Replacements in a minibinder against an Enterococcus mundtii DUF536 protein

The binder covered a mostly helical surface of the DUF536 domain-containing protein from Enterococcus mundtii, where hydrophobic patches lay among polar and positively charged side chains. The binder itself had 70 residues, arranged in two helices.

Target sequence: MEKPKKNIEVTRFLNTAIRDGVLNPQAIGQESLSRLRLHILIKEQSLTINLKAPNLSDNVFQRISRQLDVVKKFSQQTASITAENIQLSAKQIDQKIERLTEKDRELNEQIREIKSEVKKLSSRTANPDEYNKATTKLNNANKELSNNRNNIYSHRAMKLVLKEQERQQTKSVRRESVDQSPRRQSVSQVTSEPRQSVAQKLSTPIFST

Starting binder sequence: DDDDDDDDEAKFAAFIRELLALKAKVDRFMQDFLSGIDDPAKQDKAYDDFQRGVDKEQDDILDKYADLFD

Predicted starting complex, target first:
């Protein structure tokens, strides 16, 4: 599989791979992969809910099941953020971001030291093995920094998902109070005997609309 | 400095809001509409047609927020 060139192209490749049940995480750069973990978590949640829908044909059920299996496998293969992590509280996410931010500082200091070492060795022609060892060490440290920053990004995105889910729950409580309130049912025997059936049906699937 | 972080977080919040709106649309279709189709062949076709629309809308959202994915 050819490596994706841009982040939007990576997202389209991931969506196609999930839909078609073919996923190769090695074909996707670590930076792009971390940025798409939020999308994967939202997809997993949706597919899990969709499997609980009543009266699914065998074909639809099996197609959603296969897609969910691919999404779960992708989450496992990408390791540091999974669907279980989206259930964490905002405080736990903030604590993780703080630890990752401290690691960012440590990695930047290490990189400065390694850059100084590489610079000293680049002014010498006598020991290419030491130069190559130092540049490999620098490349590895830069890779670790990039991965750590992608983890910070993913955790910030997870916090926004949690925030939005809390906002939707508050909206649902207000809507449920209006739609299901005993005062509405008491008053609405006149207005809503057929509409209460429809409104109860509509209020079951959607609290966010 | 702080403005840059707020702009990125605001863009992420908008992106998340659109993805969750699409998720809600999918969940509503599955729970309310698709489940009411008794003929399995008609249900399969309705799912396929809906899923094509979802894929397009998802691509449109990703295009709108492409700057988040440098």
């Amino acid at each position: 599989m050819e490596k994706p060139k841009k982040n939007i192209e990576v997202t389209r490749f991931l969506n196609t791979a999930i839909r078609d049940g073919v996923l190769n995480p090695q074909a996707i750069g670590q930076e792009s992969l971390s940025r798409l973990r939020l999308h994967i978590l939202i997809k997993e949640q949706s597919l899990t809910i969709n499997l609980k829908a009543p009266n699914l044909s065998d074909n639809v059920f099996q197609r959603i099941s296969r897609q969910l299996d691919v999404v779960k496998k992708f989450s496992q293969q990408t390791a540091s953020i999974t669907a279980e992590n989206i259930q964490l509280s905002a405080k736990q996410i903030d604590q993780k971001i703080e630890r990752l931010t401290e690691k960012d500082r440590e990695l930047n200091e290490q990189i400065r030291e390694i850059k100084s070492e590489v610079k000293k060795l680049s002014s010498r022609t006598a020991n290419p093995d030491e130069y190559n060892k130092a540049t490999t060490k620098l490349n590895n440290a830069n890779k670790e920094l990039s991965n750590n920053r992608n983890n910070i990004y993913s955790h910030r995105a997870m916090k926004l998902v949690l925030k939005e889910q809390e906002r939707q729950q508050t909206k649902s409580v207000r809507r449920e109070s209006v739609d299901q309130s005993p005062r509405r049912q008491s008053v609405s025997q006149v207005t809503s005997e057929p509409r209460q059936s429809v409104a109860q049906k509509l209020s079951t699937p959607i609290f966010s609309t | 400095d702080d403005d840059d972080d707020d702009d990125d977080e605001a863009k992420f919040a908008a992106f998340i809001r659109e993805l969750l709106a699409l998720k809600a649309k999918v969940d509503r279709f599955m729970q309310d509409f698709l489940s009411g189709i008794d003929d399995p062949a008609k249900q399969d076709k309705a799912y396929d047609d809906f899923q094509r629309g979802v894929d397009k809308e998802q691509d449109d959202i990703l295009d709108k927020y492409a700057d988040l994915f440098d």

At the start, the binder's first helix lay against target Leu38, Ile42, Ala53 and Tyr153. Its second helix ran from the target loop around Asn55 and Ser57, past Arg63, to Thr11 and Asn7. All structures and effects described here were computed, with each outcome decided by a prediction of the interface and none by experiment.

1. The first trial changed binder isoleucine 16 to valine, in the first helix, where the isoleucine rested against target Leu38. Per the model, this probably did not alter affinity, and the starting design was kept. The valine reached target Leu38, Ala157 and Leu160, so a smaller hydrophobic side chain apparently served as well.

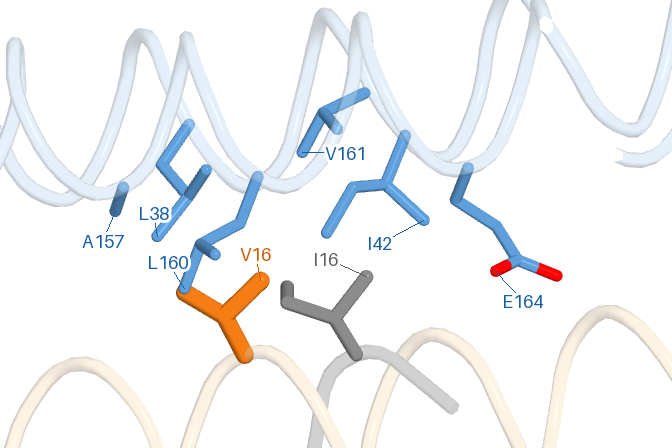
Isoleucine 16 to valine near target Leu38, Ala157 and Leu160, with the old side chain gray, the new one orange and target residues blue. These views use one predicted model apiece and draw its polar contacts as dashes; only those that persist from model to model count as bonds in the text.

2. Aspartate 44 to histidine replaced a second-helix residue that hydrogen-bonded to target Ser57 and Asn59. When this was modeled, the complex was destabilized, and the replacement was dropped. The variant could not be placed reliably. A bulkier ring with no negative charge may have suited this polar spot near target Arg63 poorly.

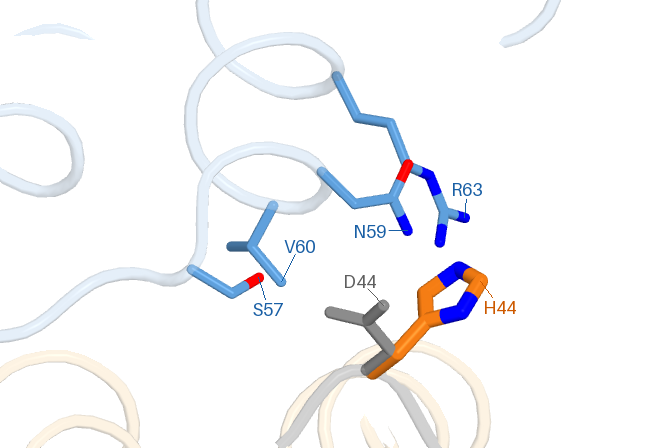
Aspartate 44 to histidine, overlaid on the earlier design's pose, with target Ser57, Asn59 and Arg63.

3. Isoleucine 37 to phenylalanine altered the loop between the binder's helices, where the isoleucine only grazed target Asn55. Binding was expected to increase, and this became the best design so far. The phenylalanine made no lasting contact with the target, the binder settled differently, and binder Asp38 lost its hydrogen bond to target Asn55. The contacts did not explain the gain.

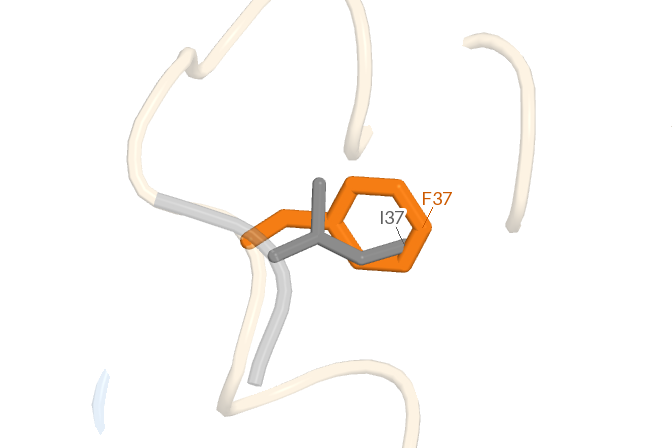
Isoleucine 37 to phenylalanine, with no target residue near enough to be drawn.

4. Aspartate 44 to glutamate lengthened the side chain that bonded to target Ser57 and Asn59. Per the model, this probably lowered affinity, so the aspartate stayed. The glutamate met target Val60 and formed a salt bridge with Arg63, but gave up the original hydrogen bonds. The binder also moved, losing contacts with target Leu38, Ile42 and Asn55. In this pose, the salt bridge apparently did not repay those losses.

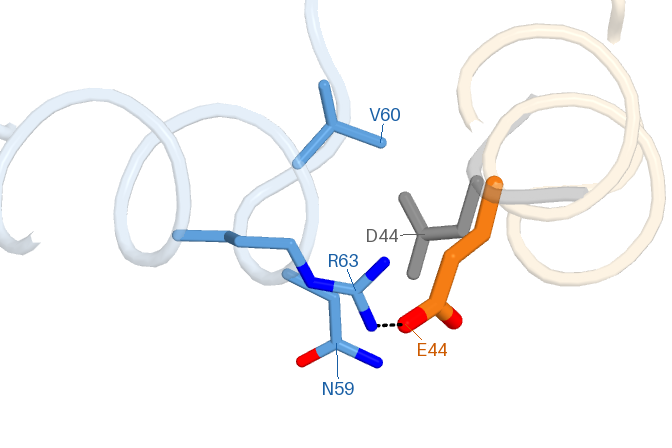
Aspartate 44 to glutamate near target Asn59, Val60 and Arg63, with the old binder overlaid on the new pose.

5. This trial combined phenylalanine 12 to leucine, proline 40 to isoleucine and leucine 62 to phenylalanine. Phe12 had lain against target Leu38, Tyr153 and Ala157, Pro40 had brushed Ser57, and Leu62 had touched Ile8 and Thr11. The modeled complex was greatly destabilized, and all three were discarded. No trustworthy placement emerged. Losing the ring at 12 or adding bulk at 62 could have spoiled the fit, but the effects could not be separated.

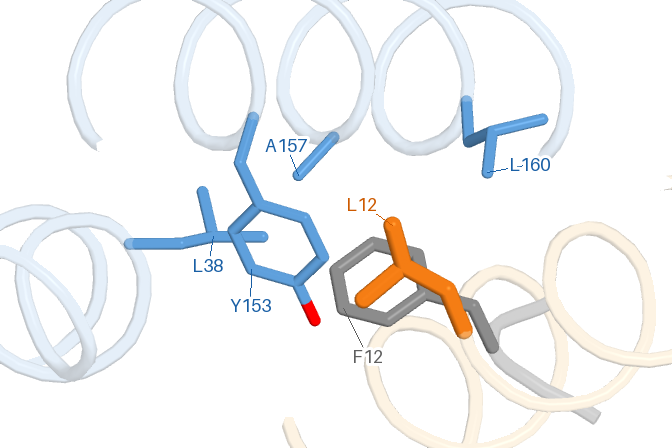
Phenylalanine 12 to leucine, overlaid on the earlier design's pose, with target Leu38, Tyr153 and Ala157.

6. Leucine 19 to glutamate changed a first-helix residue that sat against target Ile42. Binding was expected to decrease relative to the best design so far, which was kept. The glutamate hardly reached Ile42, and the repositioned binder lost the hydrogen bond from its Gln58 to target Asn15. A carboxylate, costly to strip of water, was probably a poor partner for this hydrophobic patch.

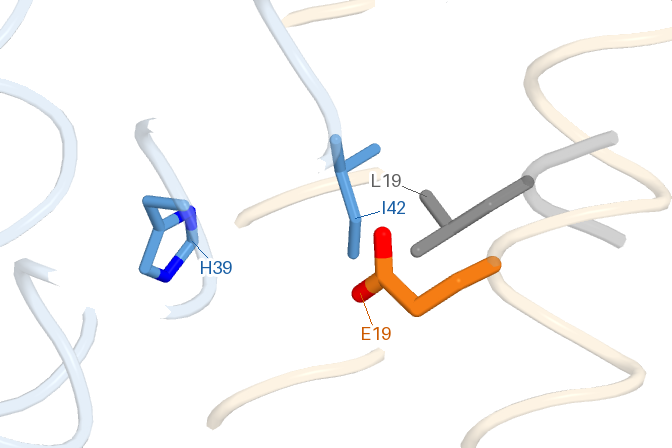
Leucine 19 to glutamate beside target His39 and Ile42.

7. Aspartate 5 to tyrosine, lysine 23 to phenylalanine and glutamine 58 to lysine were made together. Asp5 had no stable partner, Lys23 lay against target Gln45 and Ser46, and Gln58 touched His39 and bonded to Asn15. Per the model, the combination probably raised affinity greatly, and it became the best design so far. Tyr5 leaned on target Arg149, and Phe23 covered Ile42, Gln45 and Ile49. Lys58 hydrogen-bonded to target Thr11 and His39 while touching Ile42. The first helix moved off target Leu38 and toward Arg156 and Leu160. Burying hydrophobic surface under Phe23 plausibly helped, although no replacement was tested alone.

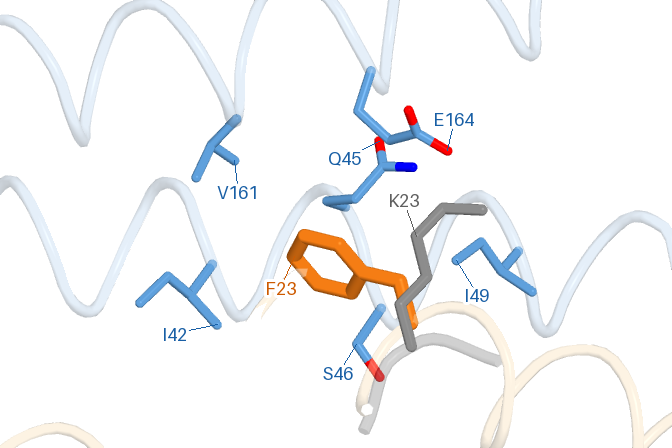
Lysine 23 to phenylalanine near target Ile42, Gln45 and Ile49, with the old binder overlaid on the new pose.

8. Next came serine 35 to alanine, proline 40 to aspartate and aspartate 44 to glutamate. Ser35 had touched target Pro54, Pro40 had skimmed Ser57, and Asp44 now bonded to Asn59 and paired with Arg63. In the model the complex was essentially unaffected, and the set was not adopted. Ala35 lost its contact, Asp40 met target Ser57, and Glu44 kept the Asn59 bond and touched Val60, without the salt bridge. Small gains and losses may have cancelled.

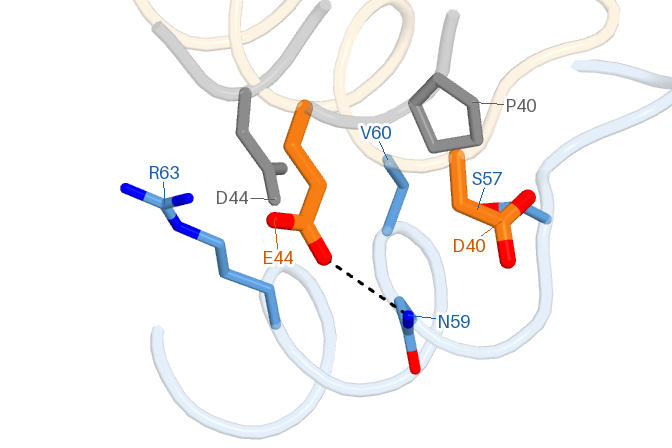
Aspartate 44 to glutamate and proline 40 to aspartate, with target Ser57, Asn59, Val60 and Arg63.

9. Isoleucine 16 to glutamate, aspartate 27 to glutamate and phenylalanine 33 to tyrosine all fell in the first helix. Ile16 had touched target Leu160 and Asp27 had touched Ile49, while Phe33 had no regular partner. Binding was expected to increase, and the variant became the best design so far. Both glutamates kept those contacts, Glu27 added a salt bridge to target Lys171, and Tyr33 stayed unengaged. The backbone of binder Asp1 gained a hydrogen bond to target Arg149, while binder Gln51 lost one to Lys43. The longer reach of Glu27 was a plausible contributor, though it was not isolated.

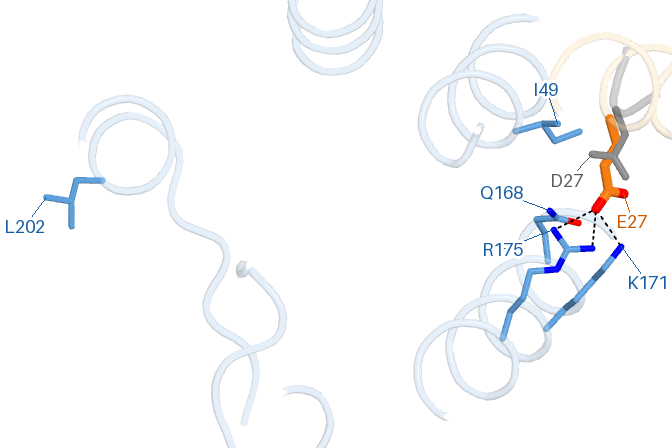
Aspartate 27 to glutamate near target Ile49 and Lys171.

10. This trial made glutamate 9 to aspartate, valine 26 to isoleucine and aspartate 55 to serine. Glu9 had engaged target Tyr153 and Arg156, Val26 had touched Ile49, and Asp55 had met Thr11, Asn15 and Lys43. Per the model, affinity probably did not change, and the best design so far stood. Asp9 kept the polar bonds and Ile26 stayed on target Ile49, but Ser55 gave up a hydrogen bond to Asn15 and a salt bridge to Lys43. Those bonds were apparently dispensable in this combination.

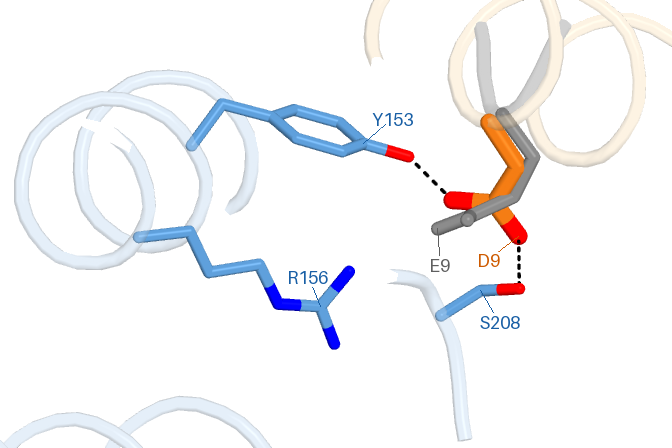
Glutamate 9 to aspartate beside target Tyr153 and Arg156.

11. Phenylalanine 15 to leucine was combined with tyrosine 47 to phenylalanine and leucine 62 to tyrosine. Phe15 had touched target Ala157, Tyr47 had bonded to Asn50 while resting on Val60 and Ile64, and Leu62 had met Asn7, His39 and Ile42. When these were modeled, the complex was strongly destabilized, and none was kept. Leu15 fell out of contact, Phe47 stayed in place without the hydrogen bond, and Tyr62 left target Ile42 for Arg35 and Leu38. The shorter side chain, the missing hydroxyl and the added ring were all possible causes.

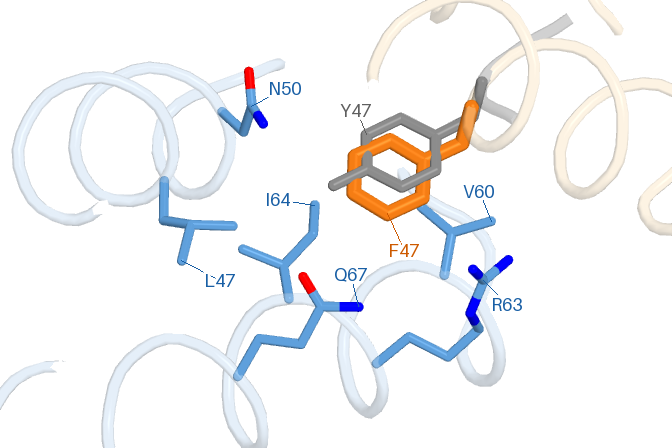
Tyrosine 47 to phenylalanine among target Asn50, Val60, Arg63 and Ile64.

12. Tyrosine 5 to aspartate, glutamine 43 to tryptophan and phenylalanine 69 to serine were tried together. Tyr5 had lain against target Arg149 and Tyr153, Gln43 had bonded to the backbone of Asn55 and Ser57, and Phe69 had covered Tyr153, Ser154 and Ala157. Binding was expected to decrease sharply, and the set was rejected. The model found no dependable arrangement. Removing rings around target Tyr153 while losing the amide that held the target's loop probably disturbed both ends of the interface.

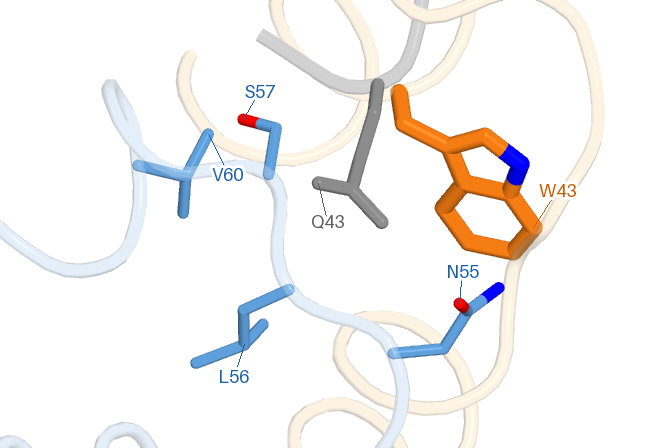
Glutamine 43 to tryptophan, overlaid on the earlier design's pose, with target Asn55, Leu56 and Ser57.

13. The replacements were glutamate 27 to leucine, phenylalanine 37 to tryptophan and phenylalanine 69 to tyrosine. Glu27 had paired with target Lys171, Phe37 had no settled contact, and Phe69 had sat by Tyr153 and Ala157. Per the model, these probably lowered affinity, and they were not carried forward. Leu27 still touched target Ile49 but could not form the salt bridge, Trp37 reached Val198 and Leu202, and Tyr69 exchanged Ala157 for Leu38. The added hydrophobic contacts seemingly did not offset what was lost.

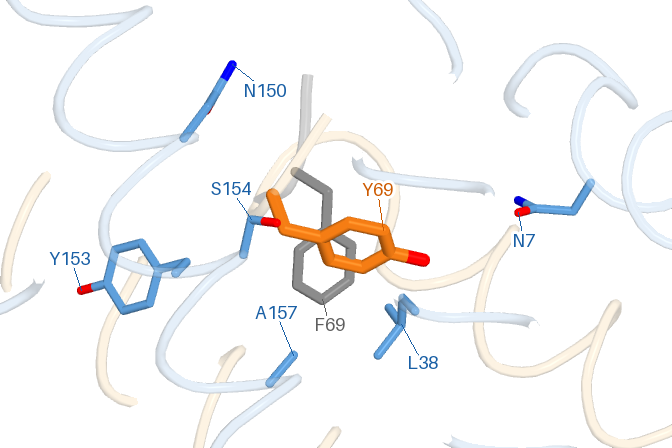
Phenylalanine 69 to tyrosine near target Leu38, Tyr153, Ser154 and Ala157.

14. Tyrosine 5 to aspartate was joined by phenylalanine 12 to histidine and aspartate 59 to glutamine. Tyr5 and Phe12 had both touched target Tyr153, with Phe12 also on Arg156 and Ala157, and Asp59 had bonded to Thr11. The modeled complex was destabilized, so the best design so far remained. Asp5 formed a salt bridge with target Arg149 but left Tyr153, His12 bonded to the Tyr153 backbone but left Ala157, and Gln59 kept the Thr11 bond. Polar bonds seemed a poor trade for hydrophobic cover here.

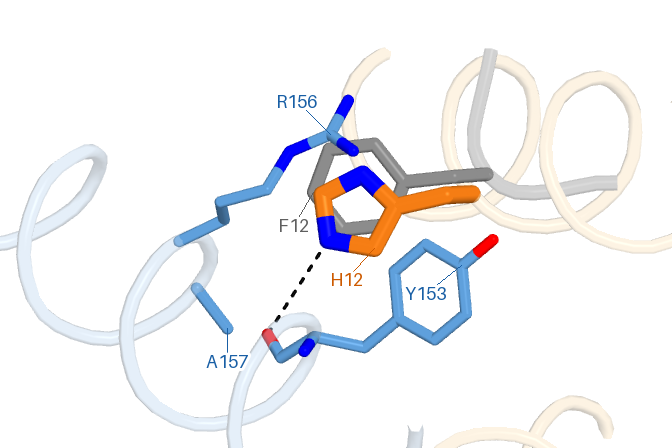
Phenylalanine 12 to histidine beside target Tyr153, Arg156 and Ala157.

15. This trial made phenylalanine 15 to valine, aspartate 63 to glycine and phenylalanine 69 to leucine. Both phenylalanines had reached target Ala157, and Asp63 had hydrogen-bonded to Asn7. Binding was expected to decrease, and the variant was set aside. Val15 made no consistent contact, Gly63 lost the bond, and Leu69 held target Tyr153 but not Ser154 or Ala157, despite a new backbone bond to Arg35. Smaller side chains probably left the patch underfilled, and glycine may have loosened the helix.

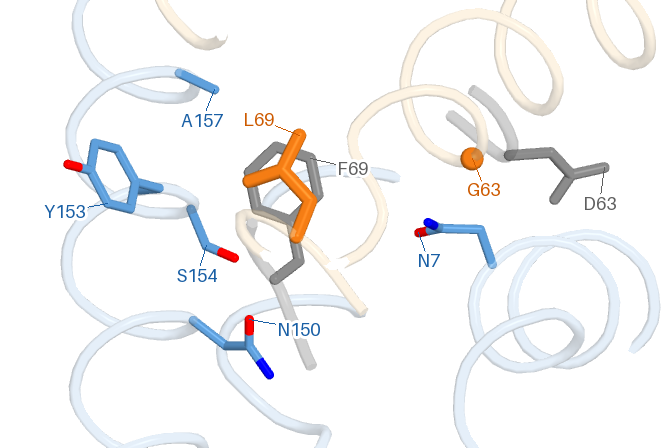
Phenylalanine 69 to leucine and aspartate 63 to glycine, with target Asn7, Tyr153, Ser154 and Ala157.

16. Glutamate 16 to glutamine removed the charge from a residue resting on target Leu160. Per the model, this probably did not alter affinity, and the glutamate was retained. The glutamine made the same contact, suggesting that the charge at this position mattered little.

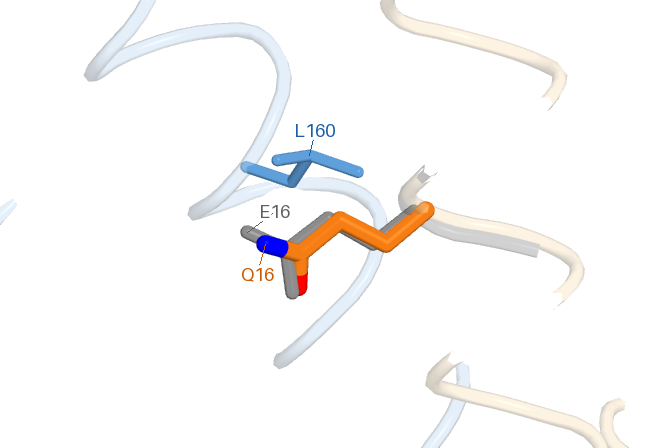
Glutamate 16 to glutamine beside target Leu160.

17. Aspartate 8 to tyrosine, phenylalanine 12 to glycine and glutamine 43 to methionine were combined. Asp8 and Phe12 had adjoined target Tyr153, and Gln43 had bonded to Asn55 and Ser57. When these were modeled, the complex was destabilized, and they were dropped. Tyr8 added contact with target Arg149, but Gly12 scarcely met Tyr153. Met43 lay along target Leu56, Ser57 and Val60 without hydrogen bonds. The new ring apparently could not make up for the missing ring and amide.

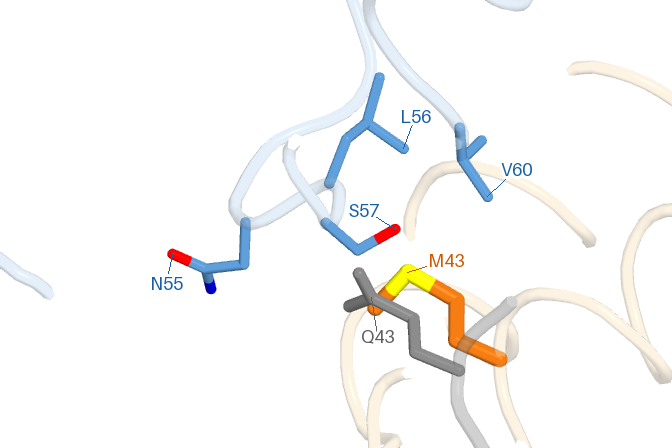
Glutamine 43 to methionine near target Asn55, Leu56, Ser57 and Val60.

18. Phenylalanine 12 to leucine, aspartate 44 to glutamate and phenylalanine 69 to methionine were made together. Both rings had covered target Tyr153 and Ala157, and Asp44 had engaged Asn59, Val60 and Arg63. Binding was expected to decrease, and the best design so far was kept. Leu12 and Met69 still touched target Tyr153, but neither reached Ala157. Glu44 kept the salt bridge and lost the Asn59 bond. Aliphatic chains may have fitted this patch less well than flat rings, although position 44 could have shared the cost.

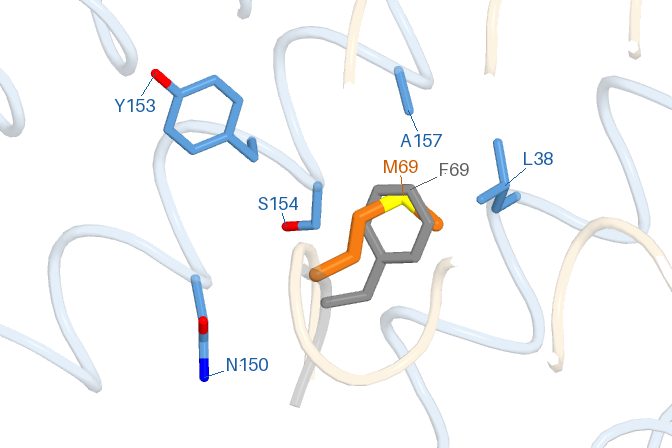
Phenylalanine 69 to methionine near target Leu38, Tyr153, Ser154 and Ala157.

The best design overall came from trial 9 and carried the replacements of trials 3, 7 and 9: Tyr5, Glu16, Phe23, Glu27, Tyr33, Phe37 and Lys58. It was predicted to bind far better than the start, with a confidently modeled interface.

Final binder sequence: DDDDYDDDEAKFAAFERELLALFAKVERFMQDYLSGFDDPAKQDKAYDDFQRGVDKEKDDILDKYADLFD

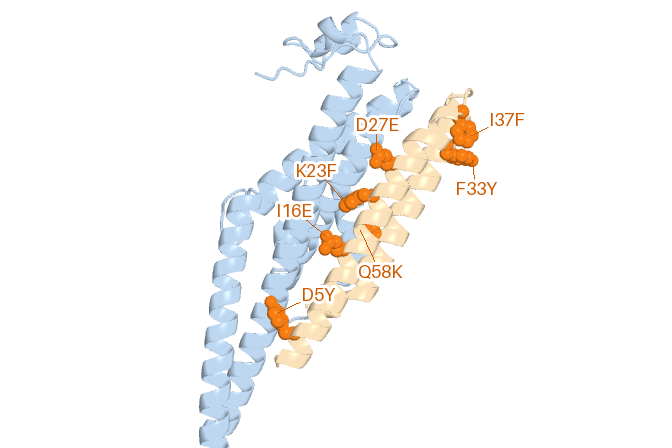
The whole final complex, with the target pale blue, the binder pale orange and side chains that differ from the start as orange spheres.

The predictions favored aromatic cover from binder Tyr5, Phe12, Phe15 and Phe69 over the target helix bearing Arg149, Tyr153 and Ala157. They also favored hydrophobic Leu19, Phe23 and Leu62 around target Ile42. Polar anchors completed the interface: binder Gln43 on the target's loop backbone, Asp44 at Asn59 and Arg63, Tyr47 at Asn50, Lys58 at Thr11 and His39, and Glu27 at Lys171. Most of these preferences were inferred from grouped replacements. Position 16 was tolerant, and the predicted benefit of Phe37 went unexplained.

Made alone, glutamate at 19 and histidine or glutamate at 44 were disfavored. The grouped trials also argued against shrinking the aromatic side chains or making them more polar, putting a ring at 62, and removing the hydrogen-bonding groups at 43 and 47.